# Side-chain swaps in a nanobody against PqqD

An exposed β-strand offers backbone hydrogen bonds, but water can satisfy those too, so a binder must also suit the surrounding side chains. On coenzyme PQQ synthesis protein D (PqqD) from Ornithinimicrobium, those surroundings included helices that mixed greasy residues with glutamates. The binder was a 122-residue nanobody. Every structure and binding outcome here was computed, and none was measured.

Target sequence: MTAWERGEGWGVVDRPDGSDRGGCLYAASLVSGEIMVLQGAAAAVARAALESLDTTAIREAAAADLGVGQDEVDEDVVDELLEELVTLGLLRSR

Starting nanobody: QVQLQESGGGLVQAGGSLRLSCAASGNTFGIDSMGWYRQAPGKERELVAGISIGGSTYYADSVKGRFTISRDNAKNTVYLQMNSLKPEDTAVYYCAVLVRRGKFPLIGFQYWGQGTQVTVSS

Numbering ran sequentially along each chain, without an antibody numbering scheme. At the start, the nanobody's CDR3 loop lay along the target's strand at E34 to L38 and reached the helix carrying E80, L81 and E84. Each design was made from, and compared with, the best design so far.

## 1. G102L and F104L

With G102L and F104L in CDR3, the nanobody was predicted to bind far more loosely. G102 had only grazed target E84, while the F104 ring had rested on target E80, L81 and E84. The variant could not be placed reliably. Losing the flat ring or restricting a flexible glycine could each have been responsible, and both swaps were dropped.

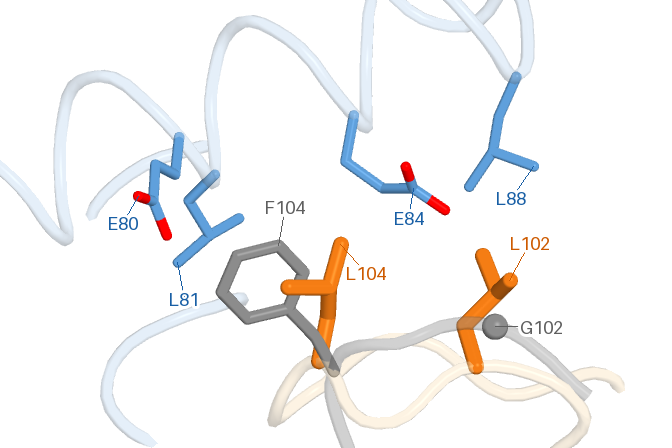
F104L and G102L laid onto the earlier design's pose near target E80, L81 and E84, with old side chains gray, new ones orange and target residues blue. Throughout, dashed lines are the polar contacts of just the one model drawn; the discussion ignores those that don't recur across predictions.

## 2. I107N

Evaluation of I107N showed a large loss of predicted binding. The CDR3 isoleucine had packed against target M36 and A42, and with asparagine no dependable pose emerged. A polar amide probably paid to shed its water without finding partners on this greasy patch. I107 stayed.

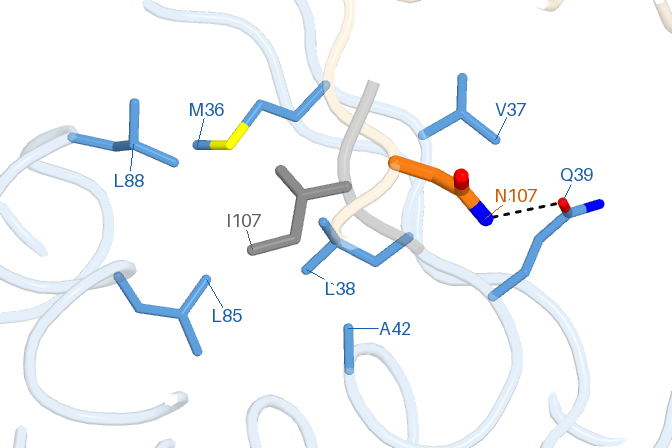
I107N beside target M36, L38, A42, L85 and L88.

## 3. L106E

L106E was a gain for predicted binding. The CDR3 leucine had made a backbone hydrogen bond with target Q39 and touched Q39, G40 and A41. Glutamate kept the bond and the Q39 packing but gave up the other contacts. The position may have been exposed enough to prefer a well-hydrated side chain, though no new contact accounted for the gain. L106E was carried forward.

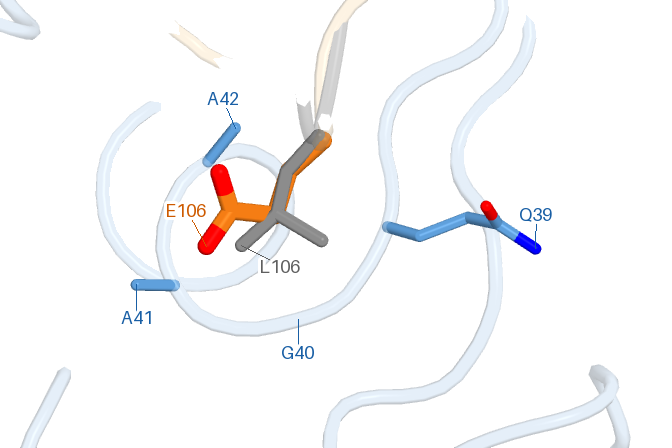
L106E beside target Q39, G40, A41 and A42.

## 4. F104Y and I107L

After F104Y and I107L, modelled binding deteriorated sharply. In the best design so far, F104 lay on target E80, L81 and E84, and I107 nestled among target M36, L38, A42 and L88. The variant's position on the target was uncertain. The added hydroxyl or leucine's shifted branch point might have spoiled a close fit, but the pair could not be separated. Neither was kept.

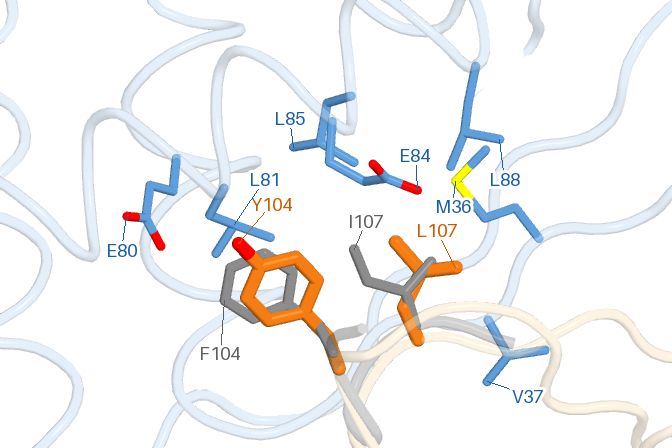
I107L and F104Y near target M36, E80, L81, E84 and L88.

## 5. G108T

For G108T, predicted binding was down by a wide margin. G108 had paired its backbone with target V37, in the middle of the strand, and the threonine variant found no convincing pose. Threonine usually suits β-strands, so the cause was unclear, although its β-branch or hydroxyl may have fitted poorly here. The swap was discarded.

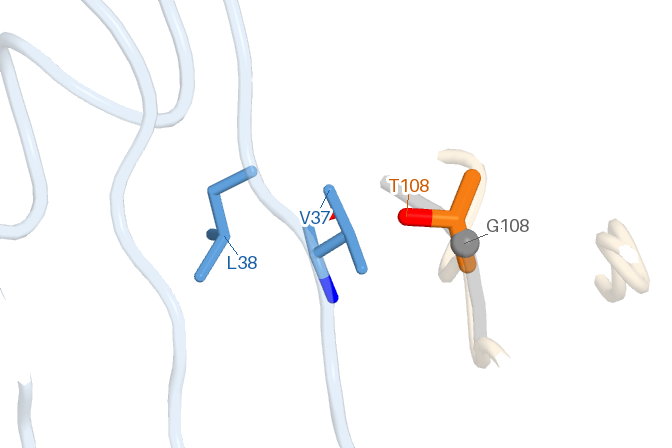
G108T laid onto the earlier design's pose beside target V37 and L38.

## 6. R100F and I107L

In the model, R100F with I107L appeared to compromise binding. R100, in CDR3, had by now only brushed target Q39, whereas I107 occupied the hollow formed by target M36, L38, A42 and L88. No trustworthy pose was obtained. I107L had now featured in two weaker designs, which cast suspicion on it without isolating it. Both swaps were left behind.

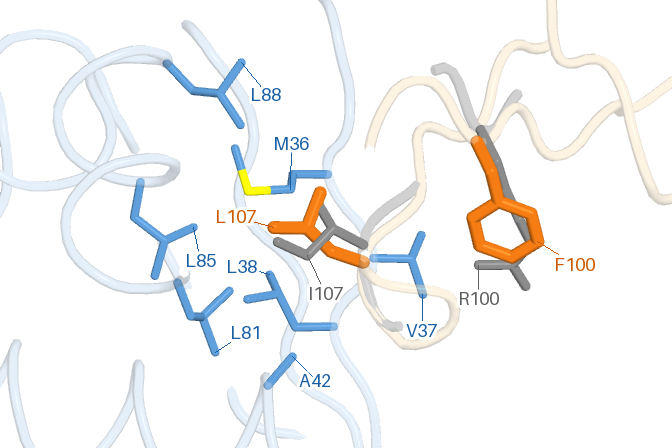
I107L and R100F, shown with target M36, L38, A42 and L88.

## 7. E106L and F109Y

The design carrying E106L and F109Y was expected to bind more loosely. Leucine kept the backbone bond to target Q39 and regained target G40 and A41. Tyrosine retained F109's packing on target M36 and added E34, while binder I107 lost target A42. Undoing L106E plausibly explained some of the decline, leaving tyrosine's share unknown. E106 and F109 remained.

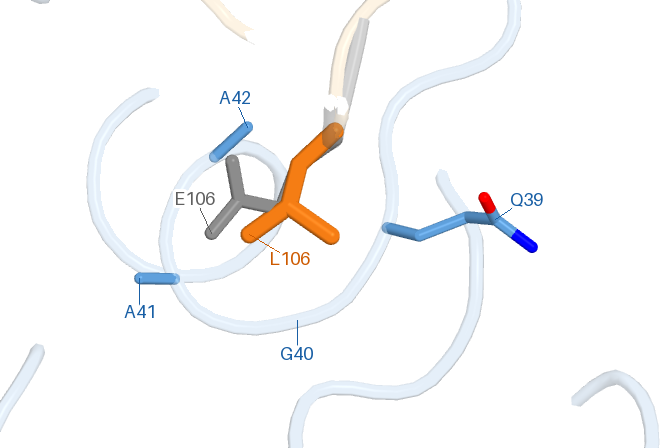
E106L beside target Q39, G40, A41 and A42.

## 8. F109Q

When F109Q was evaluated, it hurt predicted binding badly. The CDR3 ring had covered target M36, and the glutamine variant could not be positioned with confidence. Methionine packs well against aromatic faces, and a flexible, polar amide was probably a poor substitute. Phenylalanine was retained.

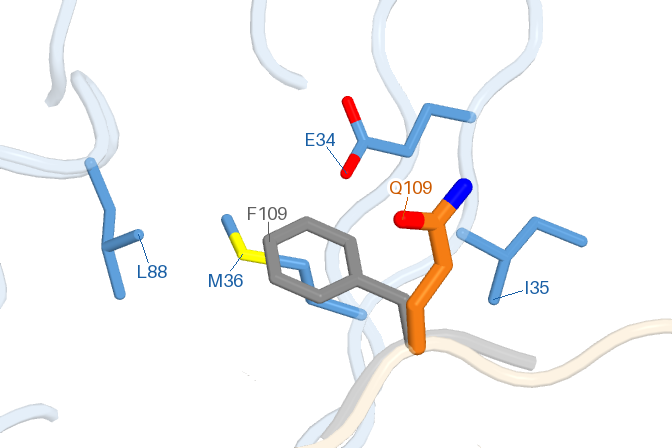
F109Q near target E34, I35, M36 and L88.

## 9. G108L and Q110D

G108L with Q110D was a gain for computed binding. Both CDR3 positions kept their backbone bonds, 108 to target V37 and 110 to target I35. D110 also packed on V37, and binder I107 reached target L85, suggesting a snugger seat for the loop. Position 108 evidently did not require glycine, despite the threonine result. Neither swap could be credited alone, and both were carried forward.

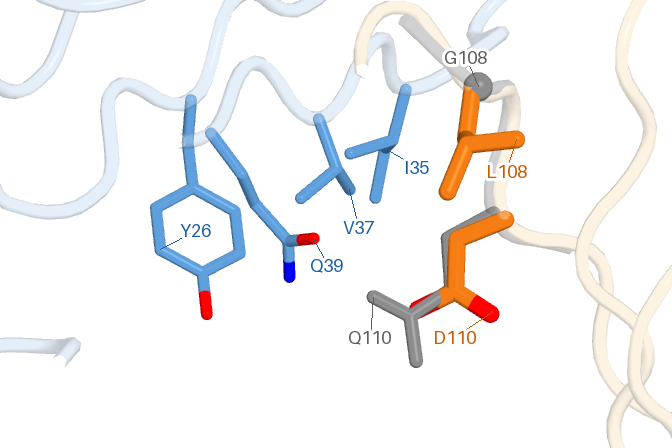
Q110D and G108L near target Y26, I35, V37 and Q39.

## 10. F109Y and Y111N

With F109Y and Y111N, predicted binding fell far below that of the best design so far. F109 had packed on target M36 and L88, and Y111, at the end of CDR3, had lain against target E34 and hydrogen-bonded to it. The variant had no well-defined pose. A hydroxyl may have been unwelcome near L88, and asparagine may have been too short to reach E34. Both were rejected.

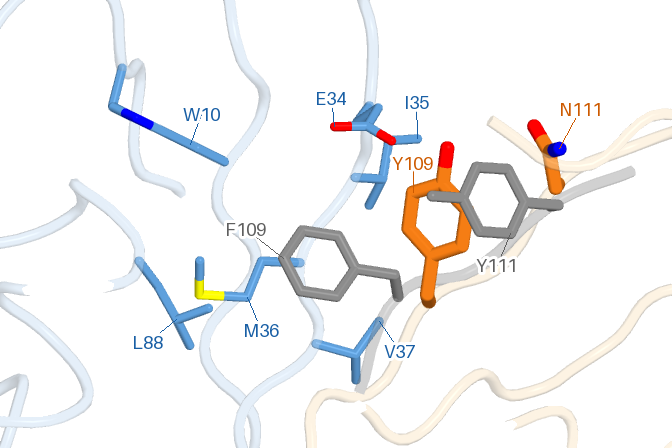
F109Y and Y111N laid onto the earlier design's pose near target E34, M36 and L88.

## 11. F109V and D110E

For F109V with D110E, modelled binding was down steeply. Where F109 had sat against target M36 and L88, valine merely skimmed target E34, I35 and M36. E110 preserved the backbone bond to target I35 and the V37 packing, and added packing on I35. The lost ring was the likelier cause, since valine is greasy but short, although it was not tested alone. Neither swap was adopted.

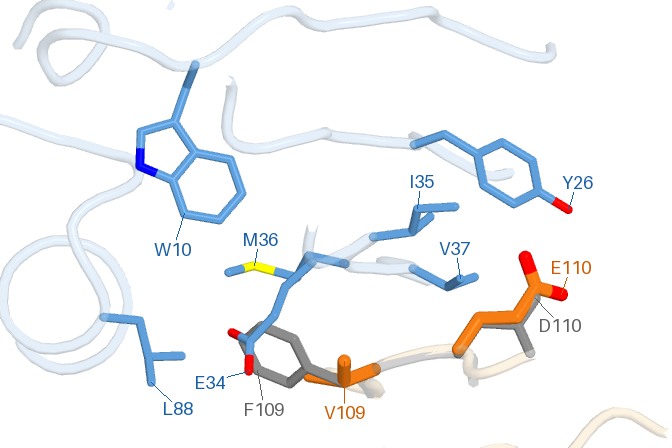
D110E and F109V near target E34, I35, M36, V37 and L88.

## 12. G30N and Y58D

G30N with Y58D appeared to boost binding in the prediction. Position 30 lay in CDR1 and position 58 in CDR2, and neither touched the target consistently before or after. The contacts did not explain the improvement; an indirect effect on loop shape or overall charge was possible. Both swaps joined the best design so far.

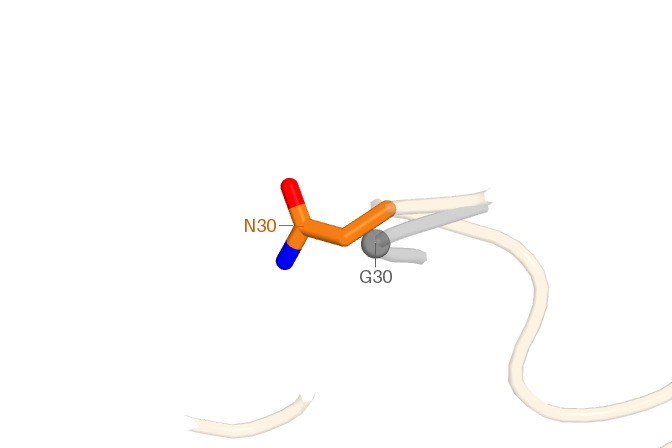
G30N, with no target residue close enough to be drawn.

## 13. F29S and R101K

With F29S and R101K, the nanobody was predicted to bind about as tightly as the best design so far. Neither residue at CDR1 position 29 made lasting target contact. In CDR3, lysine maintained arginine's salt bridge to target E34, and binder F109 picked up packing on E34. Conserving the positive charge seemed sufficient, but the swaps were not kept.

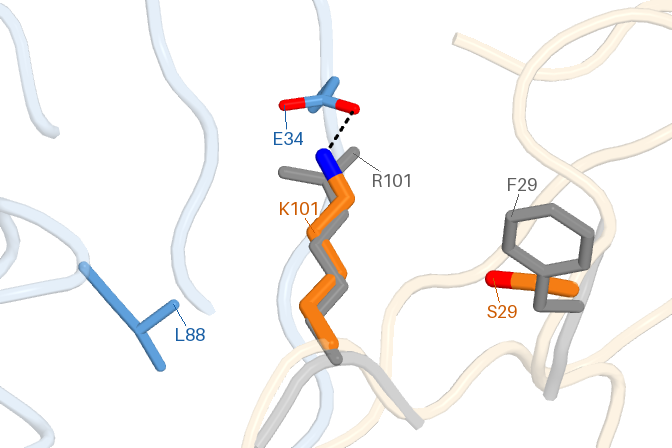
R101K and F29S, shown with target E34 and L88.

## 14. R101K

Evaluated alone, R101K neither helped nor hurt predicted binding. Lysine again bridged to target E34, and binder F109 again gained contact with that glutamate. Either long, positive side chain apparently served, and the match with the previous design implied that F29S had mattered little. R101 stayed.

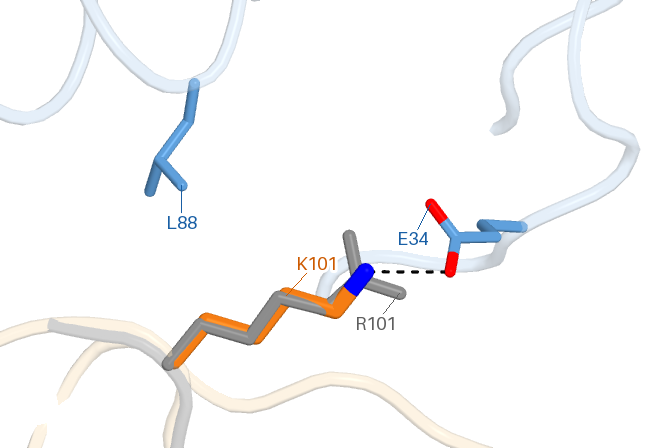
R101K near target E34 and L88.

## 15. L98I

L98I was a large loss for predicted binding. Leucine, near the base of CDR3, had packed on R21 in a target loop, whereas isoleucine made no stable contact. Binder I107 also shifted, leaving target E84 and L85 for L88. Moving the branch closer to the backbone may have both removed the R21 contact and reseated CDR3. L98 was retained.

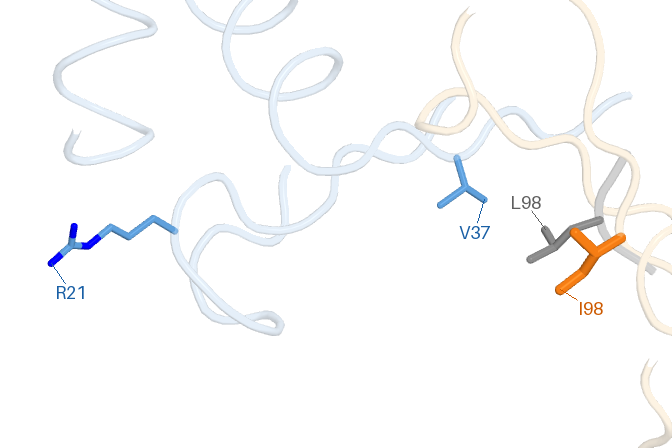
L98I near target R21 and V37.

## 16. Y111N

With Y111N alone, computed binding deteriorated. Tyrosine's hydrogen bond and packing with target E34 both vanished, probably because asparagine lacked the reach and the ring. The drop was milder than in design 10, hinting that F109Y had added harm there, although the parent designs differed. Y111 stayed.

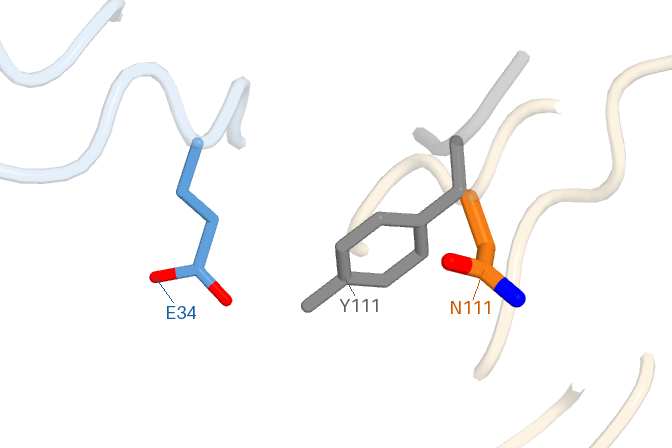
Y111N beside target E34.

## 17. A96L and R101D

For A96L with R101D, predicted binding was down. At the base of CDR3, leucine lost alanine's faint contact with target R21. Aspartate gave up the salt bridge to target E34 and sat against the like-charged target E84. Binder K103 gained a bridge to E84, but binder I107 traded target A42, E84 and L85 for L88. Charge reversal was a plausible cause, though A96L could have contributed. Both were dropped.

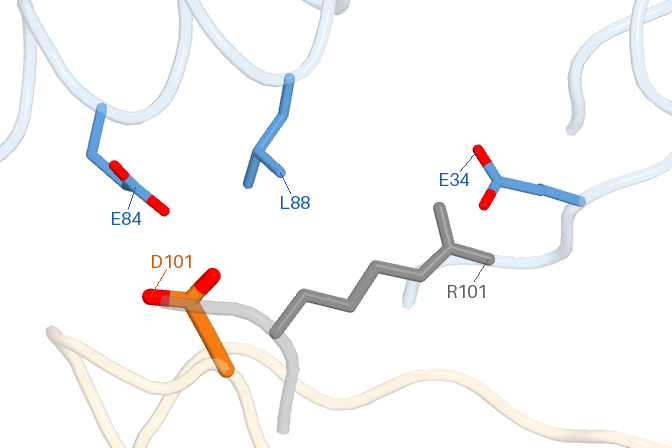
R101D near target E34, E84 and L88.

## 18. F104W

In the model, F104W appeared to be neutral for binding. Tryptophan kept phenylalanine's packing on target E80, L81 and E84 and extended to V77, while binder I107 lost target E84. The helix surface seemed to accept a larger ring without rewarding it. F104 remained.

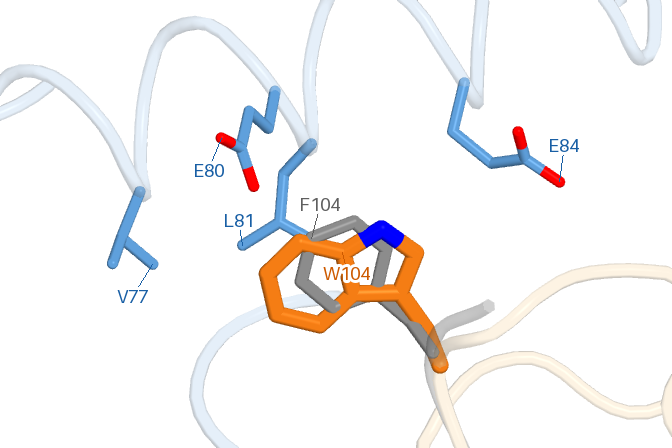
F104W beside target V77, E80, L81 and E84.

## The best design overall

Design 12 was the best, carrying G30N, Y58D, L106E, G108L and Q110D. It was predicted to bind far better than the start, with moderate confidence in the modelled interface.

Final nanobody: QVQLQESGGGLVQAGGSLRLSCAASGNTFNIDSMGWYRQAPGKERELVAGISIGGSTDYADSVKGRFTISRDNAKNTVYLQMNSLKPEDTAVYYCAVLVRRGKFPEILFDYWGQGTQVTVSS

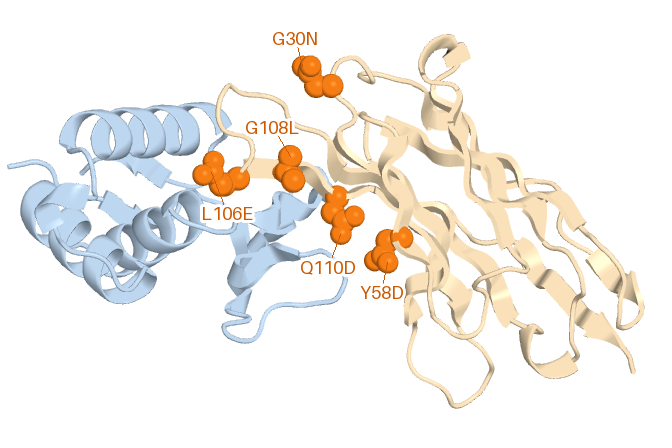
The final complex, with the target pale blue, the binder pale orange and side chains that differ from the start as orange spheres.

## What this target wanted

The predictions favored a CDR3 whose backbone paired with target Q39, V37 and I35 through binder positions 106, 108 and 110. Glutamate did better than leucine at 106, and L108 with D110 helped as a pair. N30 with D58 also helped, for reasons the contacts did not reveal.

The favored hydrophobic anchors were isoleucine at 107, against target M36, A42 and L85, and phenylalanine at 109, against target M36 and L88. Phenylalanine or tryptophan at 104 covered the helix around target L81.

At the edges, target E34 was best served by tyrosine at 111 and arginine or lysine at 101. Leucine at 98 packed on target R21, which in the final model also formed a salt bridge with binder D110. From the binder's framework, Y37 and W112 packed on R21 and R45 bridged to target D20.

The predictions argued against polar amides at 107, 109 and 111, threonine at 108 and isoleucine at 98. Leucine at 107, leucine or tyrosine at 104, valine or tyrosine at 109 and aspartate at 101 appeared only in weaker designs, but always beside another swap, so the case against each was less certain.